Computed redesign of a three-helix minibinder against a Yae1 N-terminal domain protein

The target was the essential protein Yae1 N-terminal domain-containing protein from Enterobacterales, given here as a chain of 89 residues that may represent only one domain. The binder was a minibinder of 70 residues. Structures and binding outcomes alike were computed, the outcomes being judged from the modelled interfaces; nothing was measured, and whether any of these designs really binds is unknown.

Target sequence: MTIAQRLEHKARQEGYQEGLQEGRQEGLQEGRQEGRQEGRQEGRQEGRQEGSQEATLKIAHALLNSGIDRETVMKTTGLSQNKLEQILH

Starting binder sequence: MSPEEFGEALREPIRELVKNTPRRILRRAIKALKEAAEEAKSVETKEYILAFLKVFEEEVKEVEAEEENN

A model of the two together, with the target as the first chain:
Amino acid sequence: MTIAQRLEHKARQEGYQEGLQEGRQEGLQEGRQEGRQEGRQEGRQEGRQEGSQEATLKIAHALLNSGIDRETVMKTTGLSQNKLEQILH
Amino acid sequence: MSPEEFGEALREPIRELVKNTPRRILRRAIKALKEAAEEAKSVETKEYILAFLKVFEEEVKEVEAEEENN
Repeated sequence: MTIAQRLEHKARQEGYQEGLQEGRQEGLQEGRQEGRQEGRQEGRQEGRQEGSQEATLKIAHALLNSGIDRETVMKTTGLSQNKLEQILH
Repeated sequence: MSPEEFGEALREPIRELVKNTPRRILRRAIKALKEAAEEAKSVETKEYILAFLKVFEEEVKEVEAEEENN
């Protein structure tokens, strides 16, 4: 094993661990703030919740692509600014 | 919440959107919503999009009727 191979392996491990921590922290925080409190409610209707949440995202995307401003789309759909930015990919 | 209840819960914000949006953009939005419903990956998602679209179209017709009377 060369010195370059050792440095590559170490850098890859550090990048992988940083990416996992950052993704896990952001995902958990976003989920806890927007979804987990709602998800702790009893009587979940998983199919309906998934259907309405997915529909809301698709509706927001359609409205934005039609030229409606972000603030109006957020007011109409109830989506957060962070969630709306994810749609704009 | 049923798809019908979902659409009705959004009627007031849809009305505000429709009243403040130019007609050509509203027509574009209706077309995009129909396409989104056709592309939906589940029956539930499609039904929620269609429920929104139903209320959206109803509010557009109300605004158009008001303009014709004025």

The site ran along target helices from Gly47 to Thr77, interrupted by a loop at Gly67 and Ile68. It offered a greasy strip (Ile59, Ala62, Leu63, Ile68), small residues at Gly51, Ser52 and Ala55, and lysines at positions 58 and 75. In the starting model, binder helix 1 placed Phe6 against Ser52 and Ile59, and Leu17 against Ile68, Thr72 and Thr76. Helix 2 met Ser66 through Ile25, Arg28 and Ala29, while Ala32 and Leu33 lined the greasy strip. Helix 3 contributed Thr45, Tyr48, Ile49, Phe52 and Phe56. This design was the first current lead.

The first mutant carried p.Ile14Thr in helix 1, where Ile14 only grazed Thr76, and p.Ala36Phe in helix 2, where Ala36 brushed Lys58. Predicted binding was unchanged, and the lead stayed as it was. Phe36 gained contacts with Lys58, His61 and Ala62, but Thr45 lost Lys58 and Ile49 lost Ile59. The new aromatic surface was probably offset by those losses.

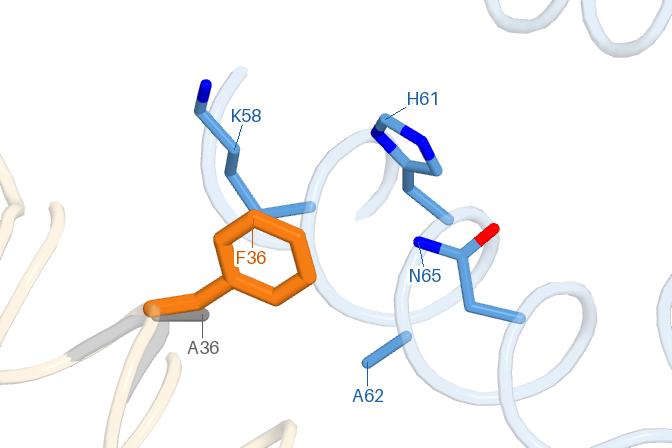
Close-up of p.Ala36Phe, with the old side chain in gray, the new one in orange and target residues Lys58, His61, Ala62 and Asn65 in blue. The close-ups each come from a single predicted structure, whose polar contacts are dashed; the description keeps to bonds found in a majority of the models.

The next mutant combined p.Phe6Met, at the residue resting on Ser52 and Ile59, with p.Ala32Leu, at the helix 2 position facing Ala62. The pair was computed to be about neutral, and neither mutation was kept. Met6 held no steady contact, whereas Leu32 reached Ala62, Asn65 and Ser66. Arg28 and Ala29 lost their hydrogen bonds to Ser66, although Arg28 gained one to the backbone of Asn65. The larger Leu32 may have compensated for what was lost.

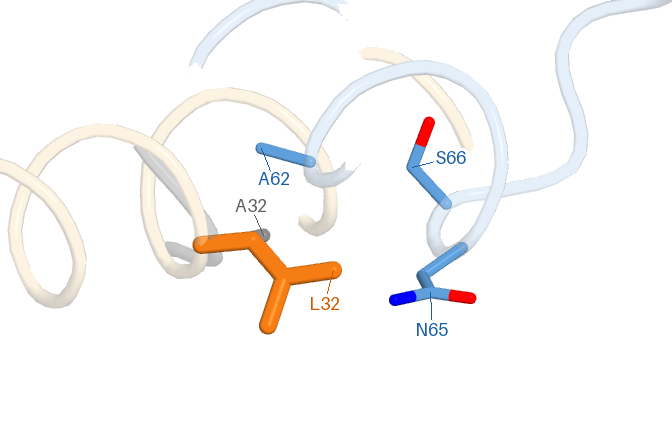
Close-up of p.Ala32Leu with target residues Ala62, Asn65 and Ser66.

Four mutations were then made together: p.Met1Leu, at a terminal residue that grazed Arg48; p.Ala32Leu again; p.Leu33Arg, where Leu33 lay on Ile59 and Ala62; and p.Phe52Ala, where Phe52 covered Ile59 and Thr76. The mutant was predicted to impair binding severely, and was set aside. The model no longer placed the binder reliably, so no new contacts could be read. A charged Arg33 facing greasy residues and the loss of the Phe52 ring are both plausible causes, but they were not separated.

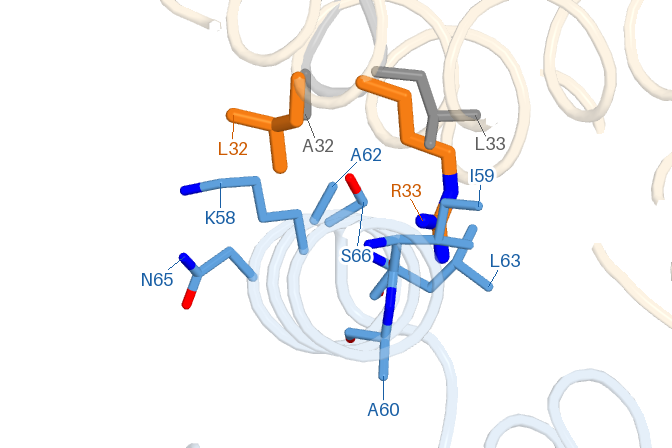
Close-up of p.Leu33Arg and p.Ala32Leu, the mutant laid onto the earlier design's pose, with target residues Lys58, Ile59, Ala60, Ala62, Leu63, Asn65 and Ser66.

In the following mutant, p.Leu10Trp replaced a residue that brushed Thr76, and p.Leu17Phe one that touched Ile68, Thr72 and Thr76. p.Ala36Ser altered the position near Lys58, and p.Ile49Leu a helix 3 residue set against Ala55, Lys58 and Ile59. Predicted binding was reduced, and the current lead was retained. Trp10 gained Thr56, Ile59, Thr76 and Thr77, yet Phe17 and Phe52 both lost Thr76. The bulk of the new aromatic residues may have displaced neighbors, so added contact did not amount to a gain.

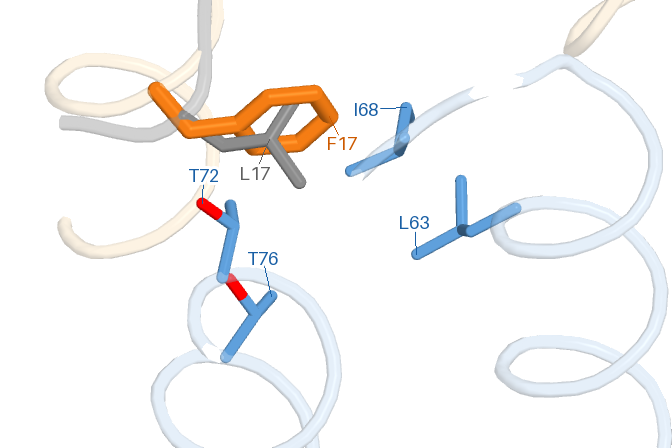
Close-up of p.Leu17Phe with target residues Leu63, Ile68, Thr72 and Thr76.

Two mutations followed: p.Ala29Lys in helix 2, where the backbone of Ala29 hydrogen-bonded to Ser66, and p.Thr45Asn in helix 3, where Thr45 touched Glu54, Ala55 and Lys58. Together they were computed to be strongly unfavorable, and the lead was unchanged. No dependable placement on the target remained. A long, charged lysine in place of a small alanine beside Ser66 is a likely contributor, though Asn45 could not be excluded.

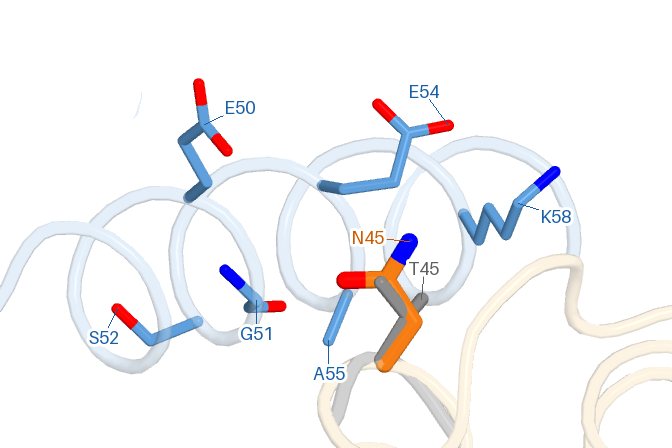
Close-up of p.Thr45Asn, the mutant laid onto the earlier design's pose, with target residues Glu50, Gly51, Ser52, Glu54, Ala55 and Lys58.

The next mutant held p.Phe6Leu, at the ring on Ser52 and Ile59; p.Ile25Val, at the residue against Ser66 and Ile68; p.Ala32Asp, facing Ala62; and p.Ala40Tyr, in a loop that grazed Lys58. It was predicted to weaken binding, and was not carried forward. Leu6 only brushed Ser52, and Tyr40 found no steady partner. Val25 kept its contacts and added Gly67, while Asp32 hydrogen-bonded to Ser66. A charged aspartate beside Ala62 probably suited that greasy surface poorly.

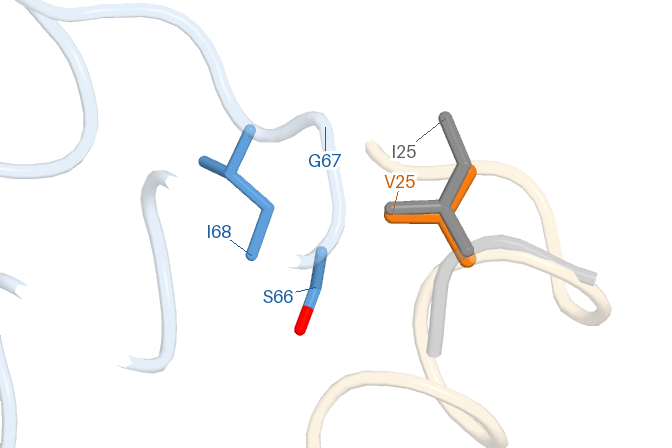
Close-up of p.Ile25Val with target residues Ser66, Gly67 and Ile68.

Next came p.Pro13Arg in helix 1, where Pro13 rested on Thr76, and p.Lys19Glu in the same helix, where Lys19 had no steady contact. The pair was predicted to improve binding, and both mutations entered the current lead. Arg13 still lay on Thr76, Glu19 touched nothing steadily, and the unmodified Glu16 formed a salt bridge with Lys75. That pairing of opposite charges may explain the gain, but the two mutations were never tested apart.

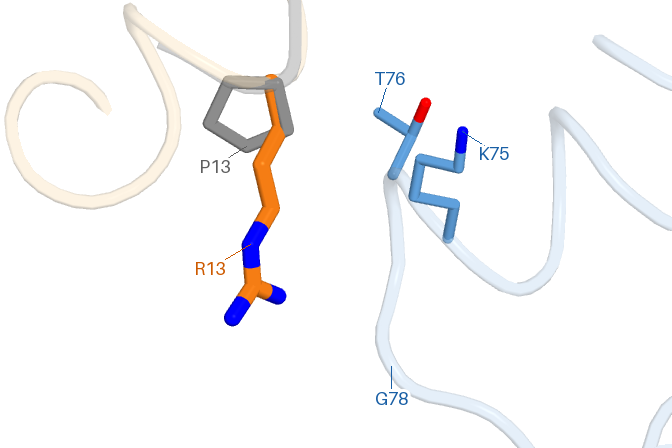
Close-up of p.Pro13Arg, the old binder laid onto the new pose, with target residues Lys75, Thr76 and Gly78.

On this new lead, p.Ser2Asn was made at a loop residue grazing Arg48, together with p.Arg28Thr. The Arg28 side chain hydrogen-bonded to the backbone of Ser66, and its own backbone also bonded to that residue. Predicted binding was unchanged, and the lead stood. Thr28 kept only its contact with Ser66, and Asn2 still grazed Arg48. The arginine's hydrogen bonds therefore seemed to be dispensable in the model.

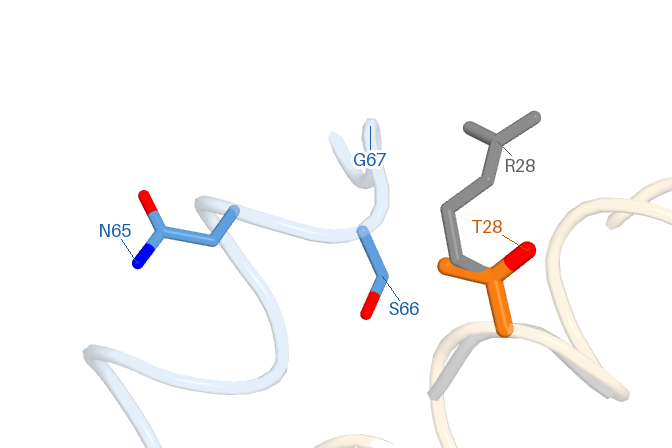
Close-up of p.Arg28Thr with target residues Asn65, Ser66 and Gly67.

The mutant after that joined p.Arg13Met, on Thr76; p.Ala29Gly, at the backbone bond to Ser66; p.Leu33Ala, on Ile59 and Ala62; and p.Glu44Arg, at a helix 3 residue against Gly47. Predicted binding was much reduced, and the lead was kept. Met13 still met Thr76 and Gly29 kept its hydrogen bond, but Ala33 merely grazed Ala62 and Arg44 lost Gly47. The smaller Ala33 probably left part of the greasy strip uncovered.

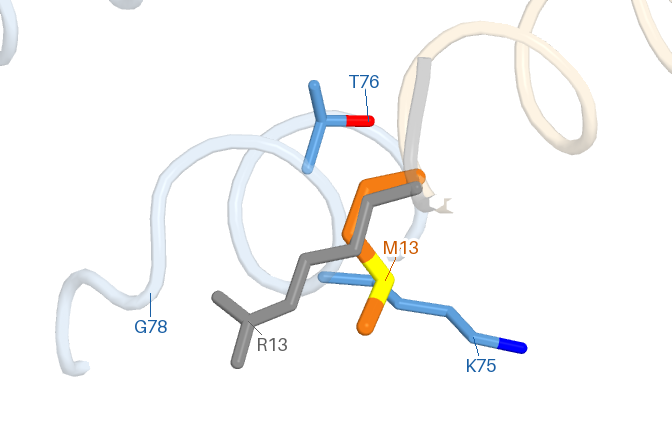
Close-up of p.Arg13Met with target residues Lys75, Thr76 and Gly78.

p.Leu17Phe was then tried again, at the residue on Ile68, Thr72 and Thr76, alongside p.Tyr48Phe, where Tyr48 spanned Arg48, Gly51, Ser52 and Ala55. The double mutant was predicted to impair binding strongly, and was dropped. Phe17 again lost Thr76, and Ile25 lost Ser66. Phe48 kept all four contacts, so any cost there may reflect the missing polar hydroxyl.

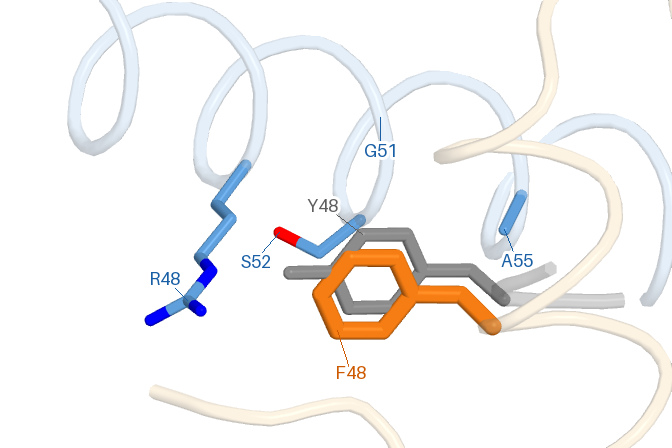
Close-up of p.Tyr48Phe with target residues Arg48, Gly51, Ser52 and Ala55.

Another mutant brought together p.Pro3Leu and p.Ala36Val, at positions without steady contact, p.Leu10Phe, at the residue grazing Thr76, and p.Phe52Tyr, on Ile59 and Thr76. It was computed to be unfavorable, and the lead remained. Phe10 gained Thr76 and Thr77, Val36 gained Lys58 and Ala62, and Tyr52 kept both partners. The contacts do not explain the decline.

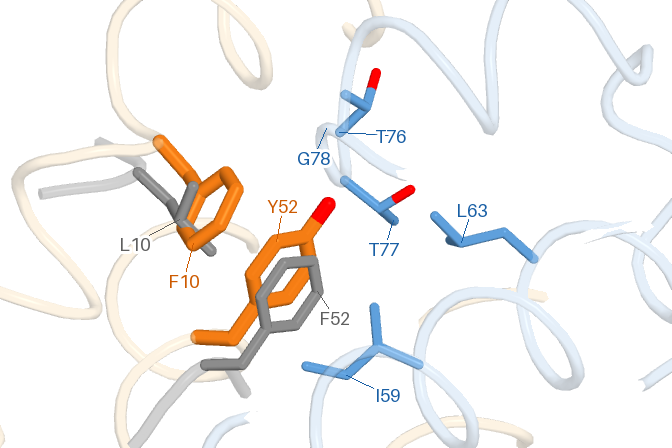
Close-up of p.Phe52Tyr and p.Leu10Phe with target residues Ile59, Leu63, Thr76, Thr77 and Gly78.

p.Phe52Tyr reappeared with p.Ile14Val, where Ile14 grazed Thr76; p.Glu16His, at the partner of Lys75; and p.Ala36Lys, at a position without steady contact. This mutant was predicted to weaken binding greatly, and the lead did not change. Tyr52 again kept its contacts and Lys36 reached Lys58 and His61, but His16 lost the salt bridge. Losing that acidic charge, and setting Lys36 against the like-charged Lys58, were probably both unhelpful.

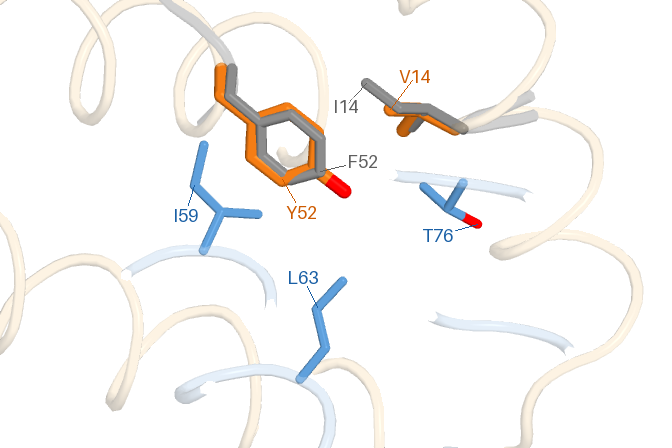
Close-up of p.Phe52Tyr and p.Ile14Val with target residues Ile59, Leu63 and Thr76.

p.Ala29Lys was also repeated, at the backbone bond to Ser66, this time with p.Leu10Ala, where Leu10 brushed Thr76. Predicted binding fell sharply, and the lead was retained. As in the earlier mutant with Lys29, the binder could not be placed dependably. The recurrence strengthens the suspicion that a bulky, charged residue is poorly accommodated at position 29.

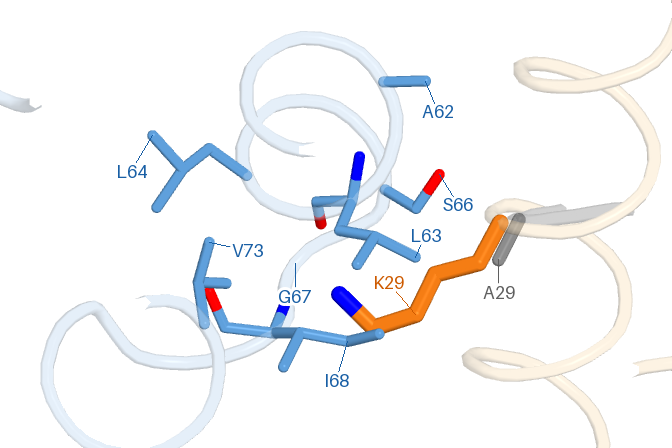
Close-up of p.Ala29Lys, the mutant laid onto the earlier design's pose, with target residues Ala62, Leu63, Leu64, Ser66, Gly67, Ile68 and Val73.

Four side chains were then shortened at once: p.Phe6Val, on Ser52 and Ile59; p.Arg13Ala, on Thr76; p.Arg28Ala, at Ser66; and p.Glu44Ala, against Gly47. The mutant was computed to be highly unfavorable, and was rejected. Val6 lost its contacts, Ala13 and Ala44 only grazed the target, and the binder shifted, with Tyr48 leaving Arg48 and Gly51. The combined loss of side-chain surface probably loosened the fit.

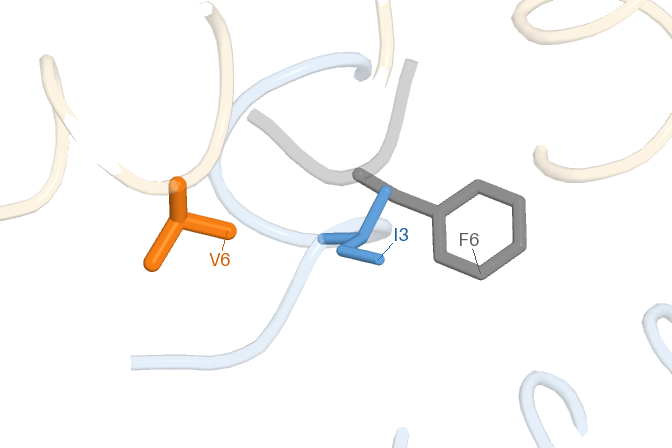
Close-up of p.Phe6Val, the old binder laid onto the new pose, with target residue Ile3.

The next set comprised p.Arg13Asp, on Thr76; p.Leu17Asn, on Ile68, Thr72 and Thr76; p.Arg28Gln, at Ser66; and p.Thr45Met, on Glu54, Ala55 and Lys58. Predicted binding was reduced, and the lead stayed in place. Asp13 only grazed Lys75 and Thr76. Asn17 hydrogen-bonded to Thr76, Met45 kept its partners, and Glu39 gained a salt bridge with Lys58. Polar Asn17 was probably a poorer match than leucine for Ile68.

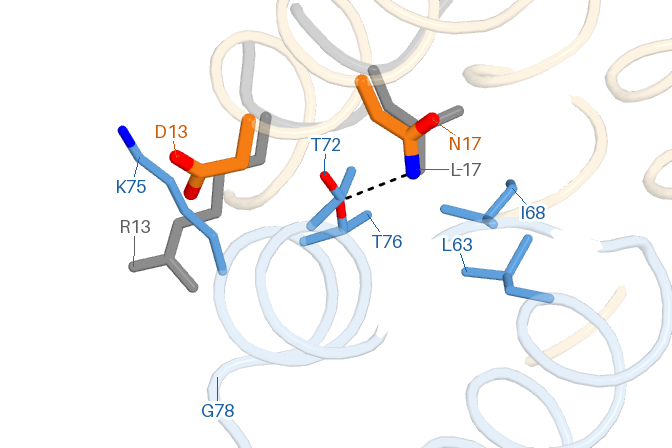
Close-up of p.Leu17Asn and p.Arg13Asp with target residues Leu63, Ile68, Thr72, Lys75, Thr76 and Gly78.

The set that followed was p.Ser2Leu, grazing Arg48; p.Phe6Trp, on Ser52 and Ile59; p.Leu10His, brushing Thr76; and p.Glu44Val, against Gly47. It was predicted to strengthen binding, and all four mutations were carried into the lead. Trp6 kept both partners, His10 grazed Thr76 and Thr77, and Val44 brushed Gly47, Arg48 and Gly51. The larger aromatic surface of Trp6 may have helped, but no single mutation can be credited.

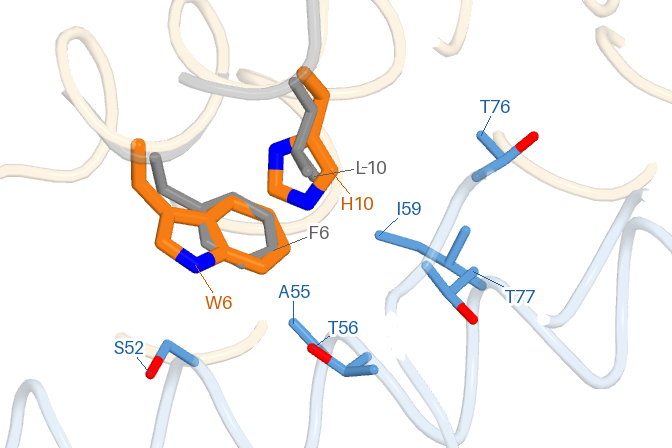
Close-up of p.Phe6Trp and p.Leu10His with target residues Ser52, Ala55, Thr56, Ile59, Thr76 and Thr77.

This last lead was the best design overall, with predicted binding far better than that of the starting binder and a confidently modelled interface. It carried p.Ser2Leu, p.Phe6Trp, p.Leu10His, p.Pro13Arg, p.Lys19Glu and p.Glu44Val.

Best binder sequence: MLPEEWGEAHRERIRELVENTPRRILRRAIKALKEAAEEAKSVVTKEYILAFLKVFEEEVKEVEAEEENN

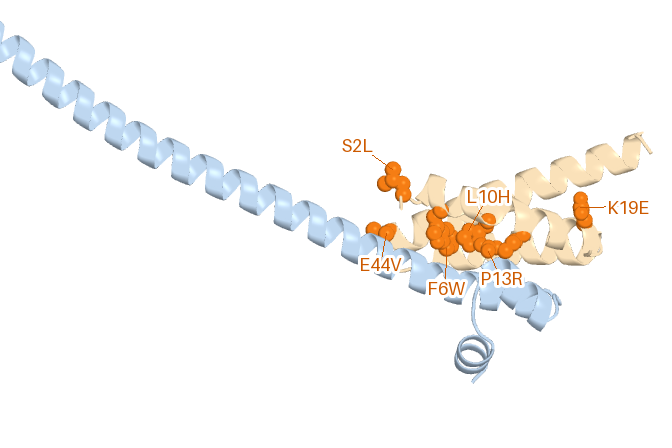
The whole final complex, with the target in pale blue, the binder in pale orange and side chains that differ from the start as orange spheres.

Taken together, the predictions favored a binder that covers the target's greasy strip and keeps small or polar groups where the surface demands them. At binder position 6, a large aromatic residue facing Ser52 and Ile59 accompanied the later gain; methionine was tolerated in one pair, while leucine and valine appeared only in weaker sets. Leucine was favored at position 17, against Ile68 and Thr72, and at position 33, against Ile59 and Ala62. Phenylalanine at 52 and tyrosine at 48 were also best left alone, although every replacement came with other mutations. Near Lys75, the predictions favored arginine at 13 and glutamate at 16. Position 29 called for a small residue whose backbone can meet Ser66, and lysine there was the clearest thing to avoid. Arginine at 28 looked replaceable, at least by threonine. Finally, extra contact was no guarantee of gain: larger residues at 36, and aromatic ones at 10, reached more of the target without any predicted improvement.